Designing a nanobody against a bacterial arginine--tRNA ligase

Target sequence: MLALVGDTAPYLQYAYSRIRSVFRRAGTAARPDAPVLLTEPAERALAIELLGFAAVVAEVEWSLEFHRLAGYLHRLATTFSAFYERCPVLRAPDELRESRLLLAELTARTLRHGLHLLGIRTVRRM

Starting nanobody: QVQLQESGGGLVQAGGSLRLSCAASGSVSSDDDMGWYRQAPGKQREFVAISLGERTFLAGSVKGRFTISRDNAKNTVYLQMNSLEPEDTAVYYCNVDVDQRVYWGQGTQVTVSA

This is the structural model for those sequences.
Amino acid sequence: MLALVGDTAPYLQYAYSRIRSVFRRAGTAARPDAPVLLTEPAERALAIELLGFAAVVAEVEWSLEFHRLAGYLHRLATTFSAFYERCPVLRAPDELRESRLLLAELTARTLRHGLHLLGIRTVRRM
Amino acid sequence: QVQLQESGGGLVQAGGSLRLSCAASGSVSSDDDMGWYRQAPGKQREFVAISLGERTFLAGSVKGRFTISRDNAKNTVYLQMNSLEPEDTAVYYCNVDVDQRVYWGQGTQVTVSA
């Protein structure tokens, strides 16, 4: 699959909207207690990226280098795109579908939170 | 399942305009992604513009110069490219994503001369 190169905010917003579209088709929310099943390398890579968010936020709080947060979110969105291309969500069998919906939900929450942090920074400068 | 027909490419001088169109055959809904990617020689294919639902997303490098629009009744997506620069030279690919089934057009060459 093509890597989306170059732009941070529109690509992140697209990634978020794409996940929202998956949930609209699903007609249900992710189950927070669903087991996590990492059957593909793309799933494992996504899970690892998701675990990195707290550390990146902590680093940026100290350094005030918000481009590092933008870079992390771009890597997360790129990792999610690889997962999206390799790992059908709604067509997956029951337990795997629940796991993949959970990974997608966590990605959406992380993207939204990260975008909010970048947007609050921009508004303060006005 | 989905076939794509692209048109509108060509040679144009810097500062000029082109309009790309891509018609999809088959079932495509407003919740399905339709958009444009491009690939310059020796570079990776990159996102240019995506239409999804009522939202549009444009790469920062083309924001303010390119516009994406969509006619859901005709399953057609358009890319209006204004203020073209030589760095916009690339093969432009139509892309459609229906529930993680990804379809690509054959590509149309856009060449912007100085």
């Amino acid at each position: 699959m093509l890597a989306l190169v170059g732009d941070t905010a529109p690509y992140l917003q697209y990634a978020y909207s794409r996940i929202r579209s998956v949930f609209r088709r699903a007609g249900t929310a992710a189950r927070p207690d669903a087991p996590v099943l990492l059957t593909e390398p793309a799933e494992r890579a996504l899970a690892i990226e998701l675990l990195g968010f707290a550390a990146v936020v902590a680093e940026v709080e100290w350094s005030l280098e918000f481009h590092r947060l933008a870079g992390y979110l771009h890597r997360l969105a790129t990792t999610f795109s690889a997962f999206y291309e390799r790992c059908p969500v709604l067509r997956a069998p029951d337990e795997l579908r629940e796991s993949r919906l959970l990974l997608a939900e966590l990605t959406a929450r992380t993207l939204r939170h990260g975008l909010h942090l970048l947007g609050i920074r921009t508004v303060r400068r006005m | 399942q989905v076939q794509l027909q692209e048109s509108g490419g060509g040679l144009v001088q810097a500062g000029g305009s082109l309009r790309l169109s891509c018609a999809a055959s088959g079932s495509v809904s407003s919740d399905d992604d339709m958009g444009w990617y491009r690939q310059a020689p020796g570079k990776q294919r990159e996102f240019v513009a995506i239409s999804l639902g009522e939202r549009t997303f444009l790469a920062g490098s083309v924001k303010g110069r390119f516009t994406i629009s969509r006619d859901n009744a005709k399953n057609t997506v358009y890319l209006q490219m204004n203020s073209l620069e030589p760095e916009d030279t690339a093969v432009y690919y139509c892309n459609v994503d229906v529930d993680q089934r990804v379809y690509w057009g054959q590509g149309t060459q856009v060449t912007v001369s100085a």

The site combines a helical stretch of the target, running from D7 to R25, with Y84 and E85 on another helix, the loop from P88 to R91, and V123 and M126 near the chain's end. Numbering is sequential along each chain, with no antibody scheme applied. All structures and binding effects here are computed predictions, and none has been measured.

Every replacement is made in the nanobody. Each variant is compared with the reference, the best design so far, beginning with the starting sequence.

What happens when D97Y and Q100M are made together in CDR3? Prediction: binding is greatly reduced. D97 forms a salt bridge with target R18 and a hydrogen bond to target Y84, whereas tyrosine only rests against them. Q100 hydrogen bonds to the target backbone at Y84, C87 and V89, which methionine's side chain cannot do. Losing these polar links probably hurts, though neither replacement can be blamed individually.

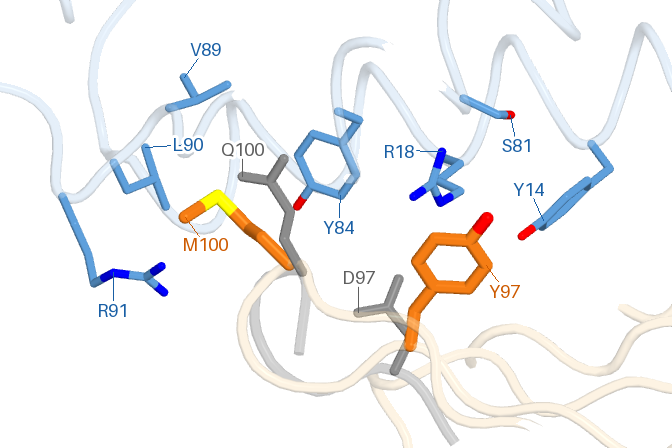
Q100M and D97Y near target R18, Y84 and V89, with old side chains in gray, new ones in orange and target residues in blue. Dashes in these pictures mark polar contacts in a single prediction; only those that persist from model to model count as bonds in the text.

How about L58I in CDR2 with D99L in CDR3? Prediction: binding is improved. Either side chain at 58 only grazes target P10. Leucine at 99 gives up the salt bridge to target R91, keeps the backbone hydrogen bond to it, and lies against target R25. That added packing may be the benefit, although the pair is not tested separately. This variant becomes the reference.

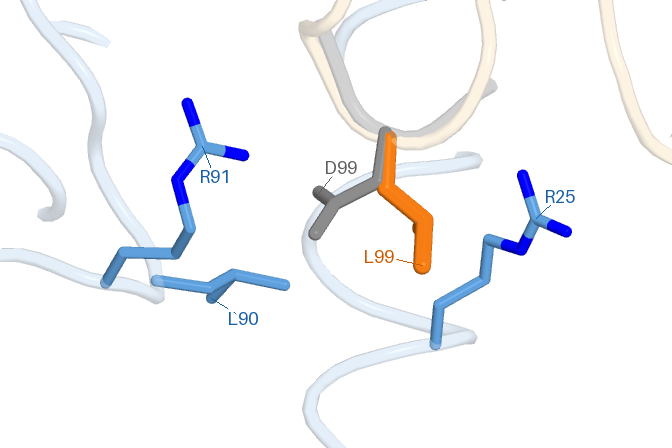
D99L with target R25, L90 and R91.

What do L99R and Q100N do in CDR3? Prediction: the pair improves binding. Arginine keeps the contacts leucine makes with target R25 and R91. The shorter asparagine still hydrogen bonds to the target backbone at Y84 and V89, though not at C87. Further along the nanobody, V102 now meets target Y84 and E85, and W104 hydrogen bonds to E85, suggesting that the loop seats better as a whole. Both replacements are carried forward.

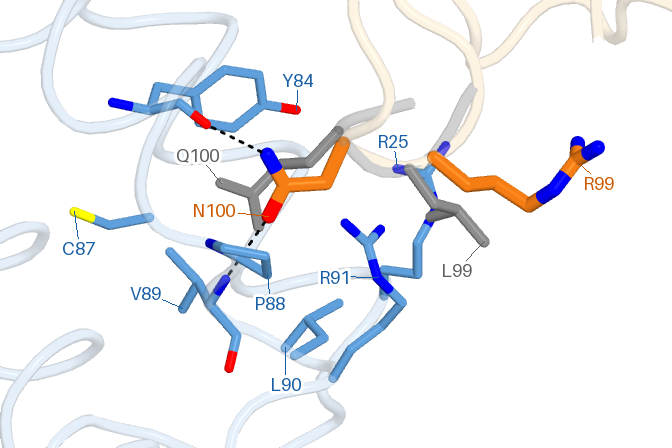
Q100N and L99R with target R25, Y84, V89 and R91.

What is the effect of R55F in CDR2? Prediction: binding is greatly reduced. The long arginine side chain lies against target V123 and M126, while the rigid phenylalanine finds no lasting contact. The nanobody's N100 also loses its hydrogen bonds to the target backbone. Hydrophobic neighbors evidently do not guarantee a place for a hydrophobic side chain.

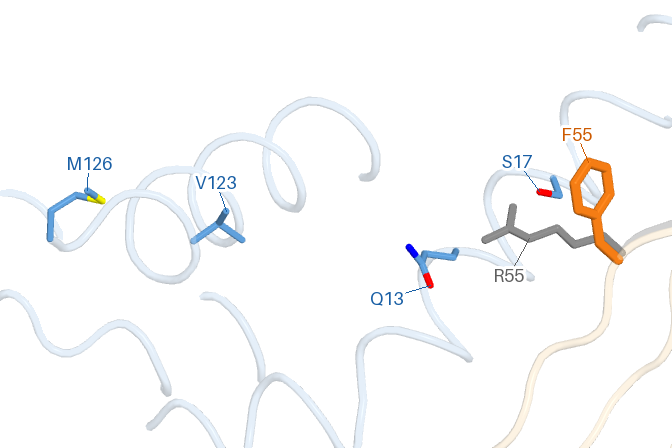
R55F with target Q13, S17, V123 and M126.

What if two arginines become acidic, through R55E and R99D? Prediction: binding is essentially unchanged. Glutamate at 55 leaves target V123 and M126 and hydrogen bonds to target S17. Aspartate at 99 forms a salt bridge with target R25 and retains the backbone bond to target R91. The new polar contacts may offset the lost packing. The reference stays as it is.

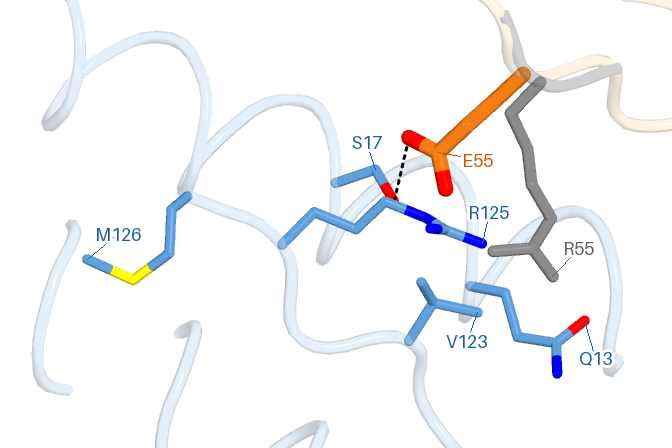
R55E with target S17, V123 and M126.

How does the nanobody fare with R55I and N100V? Prediction: the pair greatly impairs binding. Isoleucine touches target M126 but no longer V123. Valine fits against target V22, Y84 and L90, yet has no amide to bond with the target backbone. Nonpolar contact may be a poor exchange for those bonds, but the change at 55 could also account for the loss.

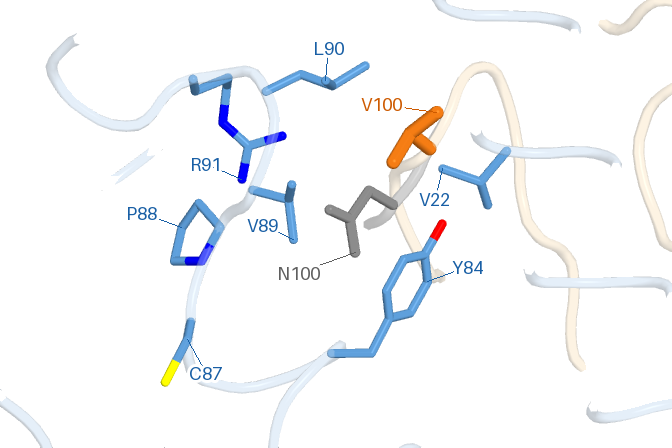
N100V with target V22, Y84, V89 and L90.

What comes of D31Q in CDR1 with V102Y in CDR3? Prediction: binding is greatly reduced. Glutamine keeps the backbone hydrogen bond to target R25 and adds contact with target M126. Tyrosine stays against target Y84 and E85 and adds a hydrogen bond to target R18. These contacts do not explain the result, a reminder that a design can touch more of the target and still fare worse.

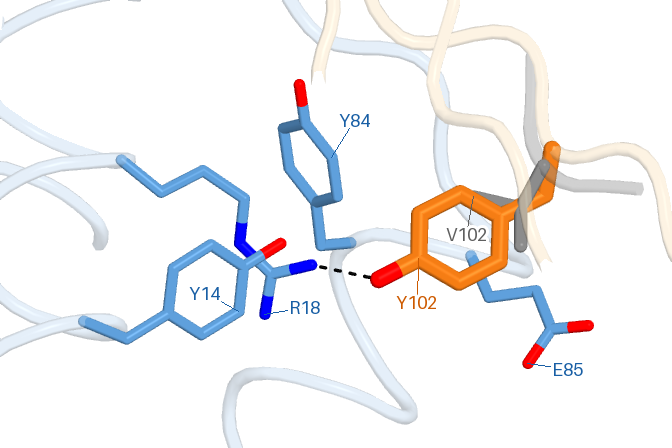
V102Y with target R18, Y84 and E85.

Does D33E in CDR1 make a difference? Prediction: binding stays about the same. Like aspartate, glutamate lies against target Y14, hydrogen bonds to it and forms a salt bridge with target R18. The site appears to have room for the extra methylene without rewarding it, and D33 is retained.

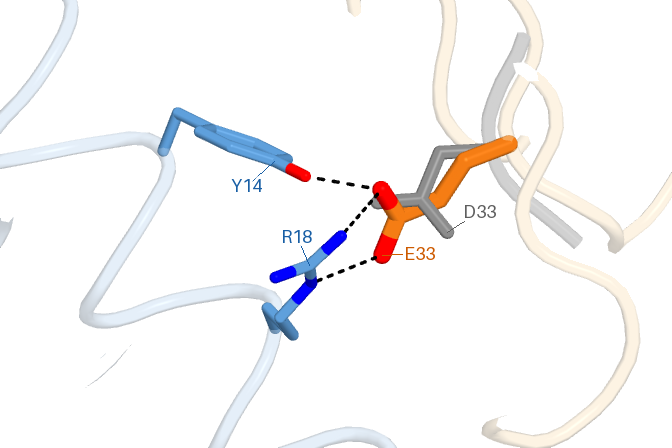
D33E with target Y14 and R18.

What about R101W in CDR3? Prediction: binding is essentially unchanged. R101 rests against target R91, placing positive charges close together. Tryptophan keeps the contact and removes the like charge, so that repulsion seems to cost little. The reference keeps its arginine.

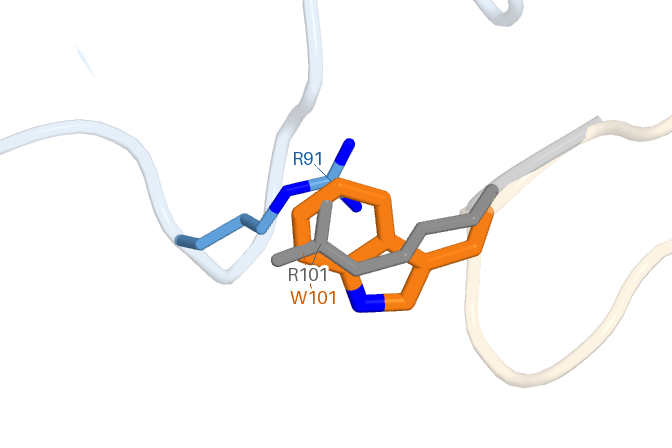
R101W with target R91.

What follows from R55S together with N100R? Prediction: binding is greatly reduced. The small serine has no lasting hold on the target. Arginine at 100 loses asparagine's bonds to the target backbone and brings a positive charge near target R91. The nanobody's R99, R101 and W104 lose contacts too, suggesting a wider disturbance of CDR3, to which either replacement could contribute.

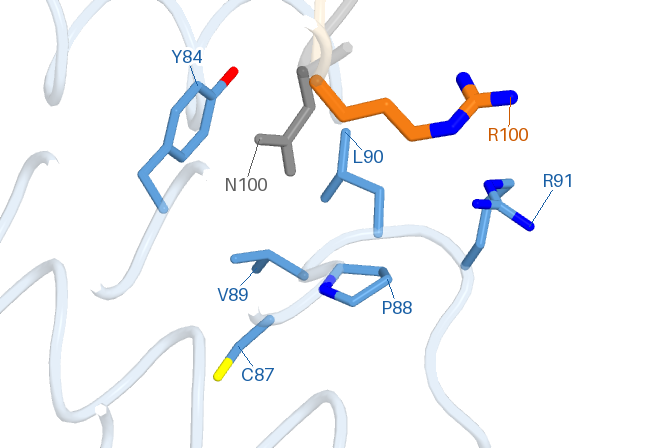
N100R with target Y84, V89 and R91.

What do R55L and F57L do in CDR2? Prediction: they greatly impair binding. In the reference, R55 lies against target V123 and M126, and F57 against target Q13 and Y14. The variant cannot be placed on the target with confidence, so its contacts are unknown. Shrinking both side chains may leave CDR2 with too little support.

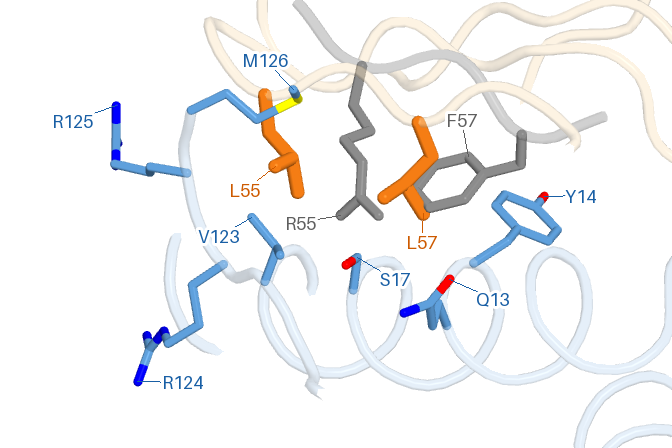
F57L and R55L with target Q13, Y14, V123 and M126.

How does E54F in CDR2 combine with D97V in CDR3? Prediction: binding is greatly reduced. Phenylalanine settles against target M126, which glutamate hardly reaches. Valine still touches target R18, but loses the salt bridge and all contact with target Y84. The nanobody's R99, R101 and V102 also shed contacts. A loosened CDR3 is a plausible cause, though the two replacements are not separated.

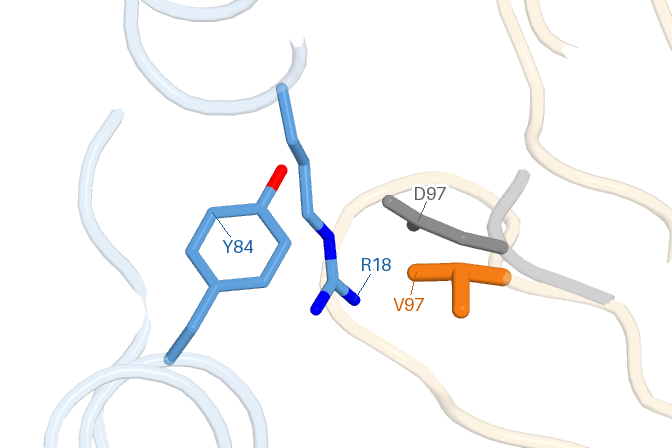
D97V with target R18 and Y84.

And D97W on its own? Prediction: binding is about the same. Tryptophan loses aspartate's salt bridge and hydrogen bond, but spreads across target R18, S81, Y84 and E85. The nanobody's N100 loses its bonds to the target backbone, while I50, L52 and R99 find new contacts. Broad packing can apparently make up for polar links here, so an acid at 97 is not essential. With no clear gain, D97 stays.

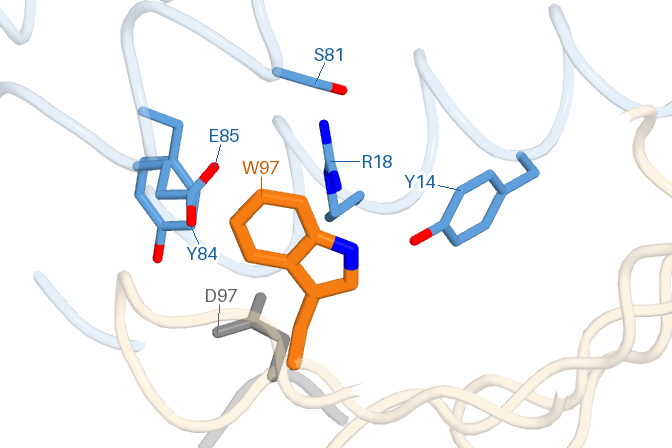
D97W with target R18, S81, Y84 and E85.

What results from D32M in CDR1 and R101E in CDR3? Prediction: binding is essentially unchanged. Glutamate at 101 turns the like-charge contact with target R91 into a salt bridge. Methionine at 32 loses the salt bridge to target R25 and finds no steady partner, and the nanobody's D33 loses its bridge to target R18. Gains and losses may cancel, or these charge pairs may simply count for little. Neither replacement is kept.

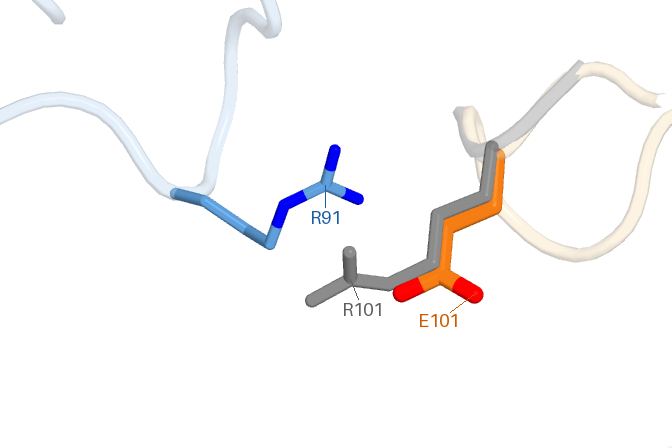
R101E with target R91.

What happens with D31S and D33Q in CDR1? Prediction: binding is greatly reduced. In the reference, D31 makes a backbone hydrogen bond to target R25, and D33 engages target Y14 and R18. No reliable bound arrangement emerges for the variant. Removing two negative charges beside an arginine-rich helix may weaken the attraction, but no particular contact can be singled out.

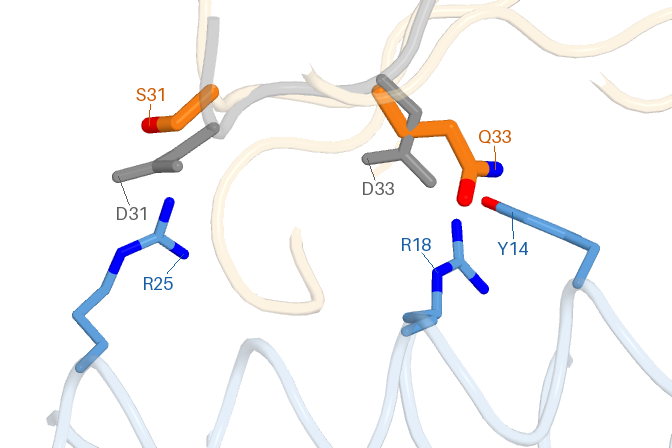
D33Q and D31S with target Y14, R18 and R25, with the variant laid onto the reference's pose.

What does F57W do in CDR2? Prediction: it impairs binding. Tryptophan keeps phenylalanine's contacts with target Q13 and Y14 and extends to target P10 and S17. However, the nanobody's L52 loses touch with target Y14 and S17, and N100 loses its bond to the backbone of target Y84. The larger ring seems to gain its contacts at the expense of others.

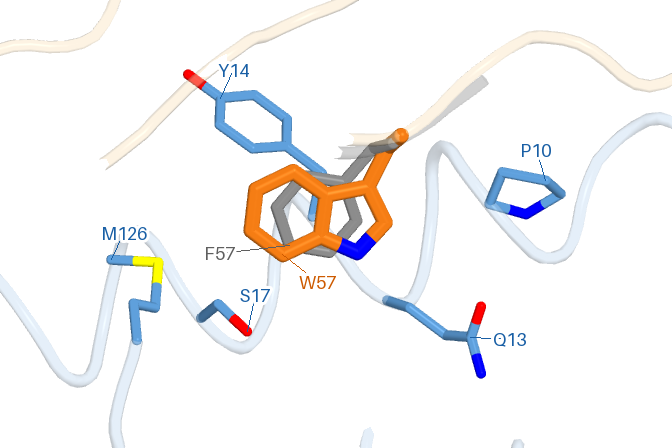
F57W with target P10, Q13, Y14 and S17.

How does L52K in CDR2 fare? Prediction: binding is improved. Leucine lies against target Y14 and S17. Lysine keeps the contact with S17 and uses its amino group to hydrogen bond to target S21, which may explain the gain. The predicted improvement comes despite a nearby positive charge at target R24, and despite the loss of links from the nanobody's D31 and D32 to target R25 and from D33 to target R18. This variant becomes the reference.

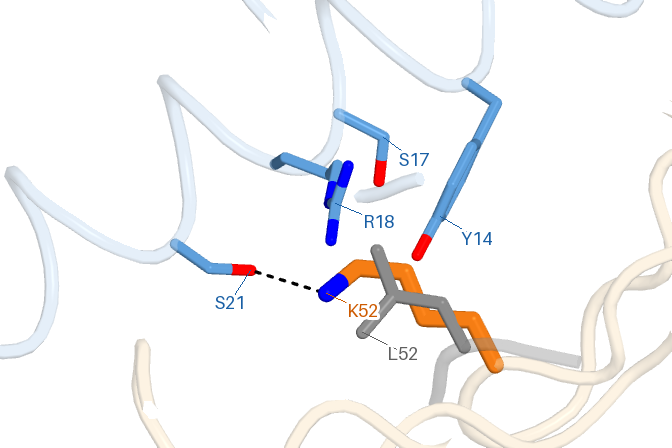
L52K with target Y14, S17, R18 and S21.

What is the effect of I50T with F57L in CDR2? Prediction: binding is greatly reduced. Both smaller side chains still touch target Y14 and now meet target M126, while position 57 trades target Q13 for P10. The nanobody's K52 leaves target S17, and N100 loses its bonds to the backbone of target Y84. The nanobody appears to shift into a poorer fit, though the share of each replacement is unknown.

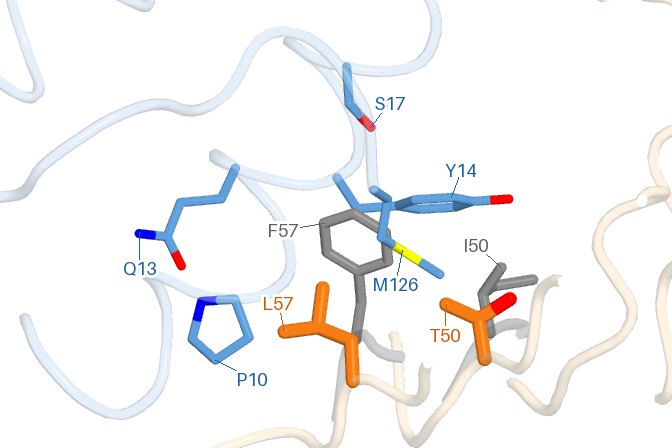
F57L and I50T with target P10, Q13, Y14 and M126.

The best design overall carries L52K, L58I, D99R and Q100N. Its predicted binding is greatly improved over the start, and its interface is modelled with confidence.

Final nanobody: QVQLQESGGGLVQAGGSLRLSCAASGSVSSDDDMGWYRQAPGKQREFVAISKGERTFIAGSVKGRFTISRDNAKNTVYLQMNSLEPEDTAVYYCNVDVRNRVYWGQGTQVTVSA

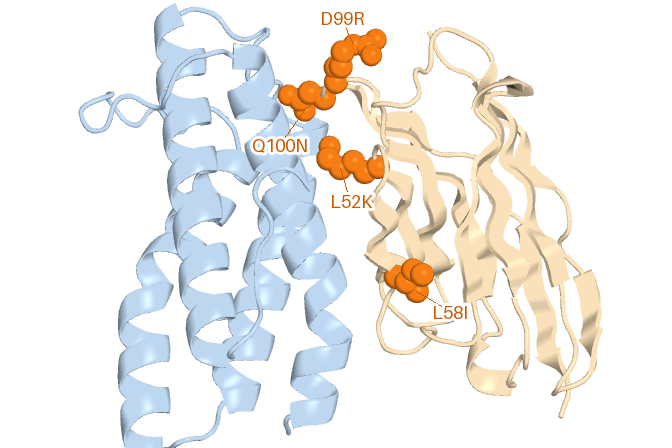
The whole final complex, with the target in pale blue, the nanobody in pale orange and side chains that differ from the start as orange spheres.

What, then, does this target want from a binder? Along the target helix from P10 to Y14, the predictions favor a nonpolar surface made by the nanobody's F47, I50 and F57. Phenylalanine suits 57: tryptophan does worse, as do both variants containing leucine. Beside it, they favor lysine at 52, reaching target S21, and an acid of either length at 33, bonding to target Y14. Arginine at 55 covers target V123 and M126, and the only alternative that holds level is glutamate, tested alongside R99D.

Around target Y84, the predictions favor an amide at 100 that can bond to the target backbone, with asparagine in the best design, supported by V102 and W104 against target E85. Position 97 accepts either aspartate, pairing with target R18, or a broadly packing tryptophan. Positions 99 and 101 appear tolerant, with either charge appearing in variants of similar predicted binding.

The predictions argue against phenylalanine at 55 and, less directly because these changes come in pairs, against other uncharged residues there, giving up the amide at 100, or removing the acids at both 31 and 33. Extra contacts and salt bridges are not dependable gains in themselves. What the predictions favor is a side chain that fits its own spot while leaving CDR2 and CDR3 well seated.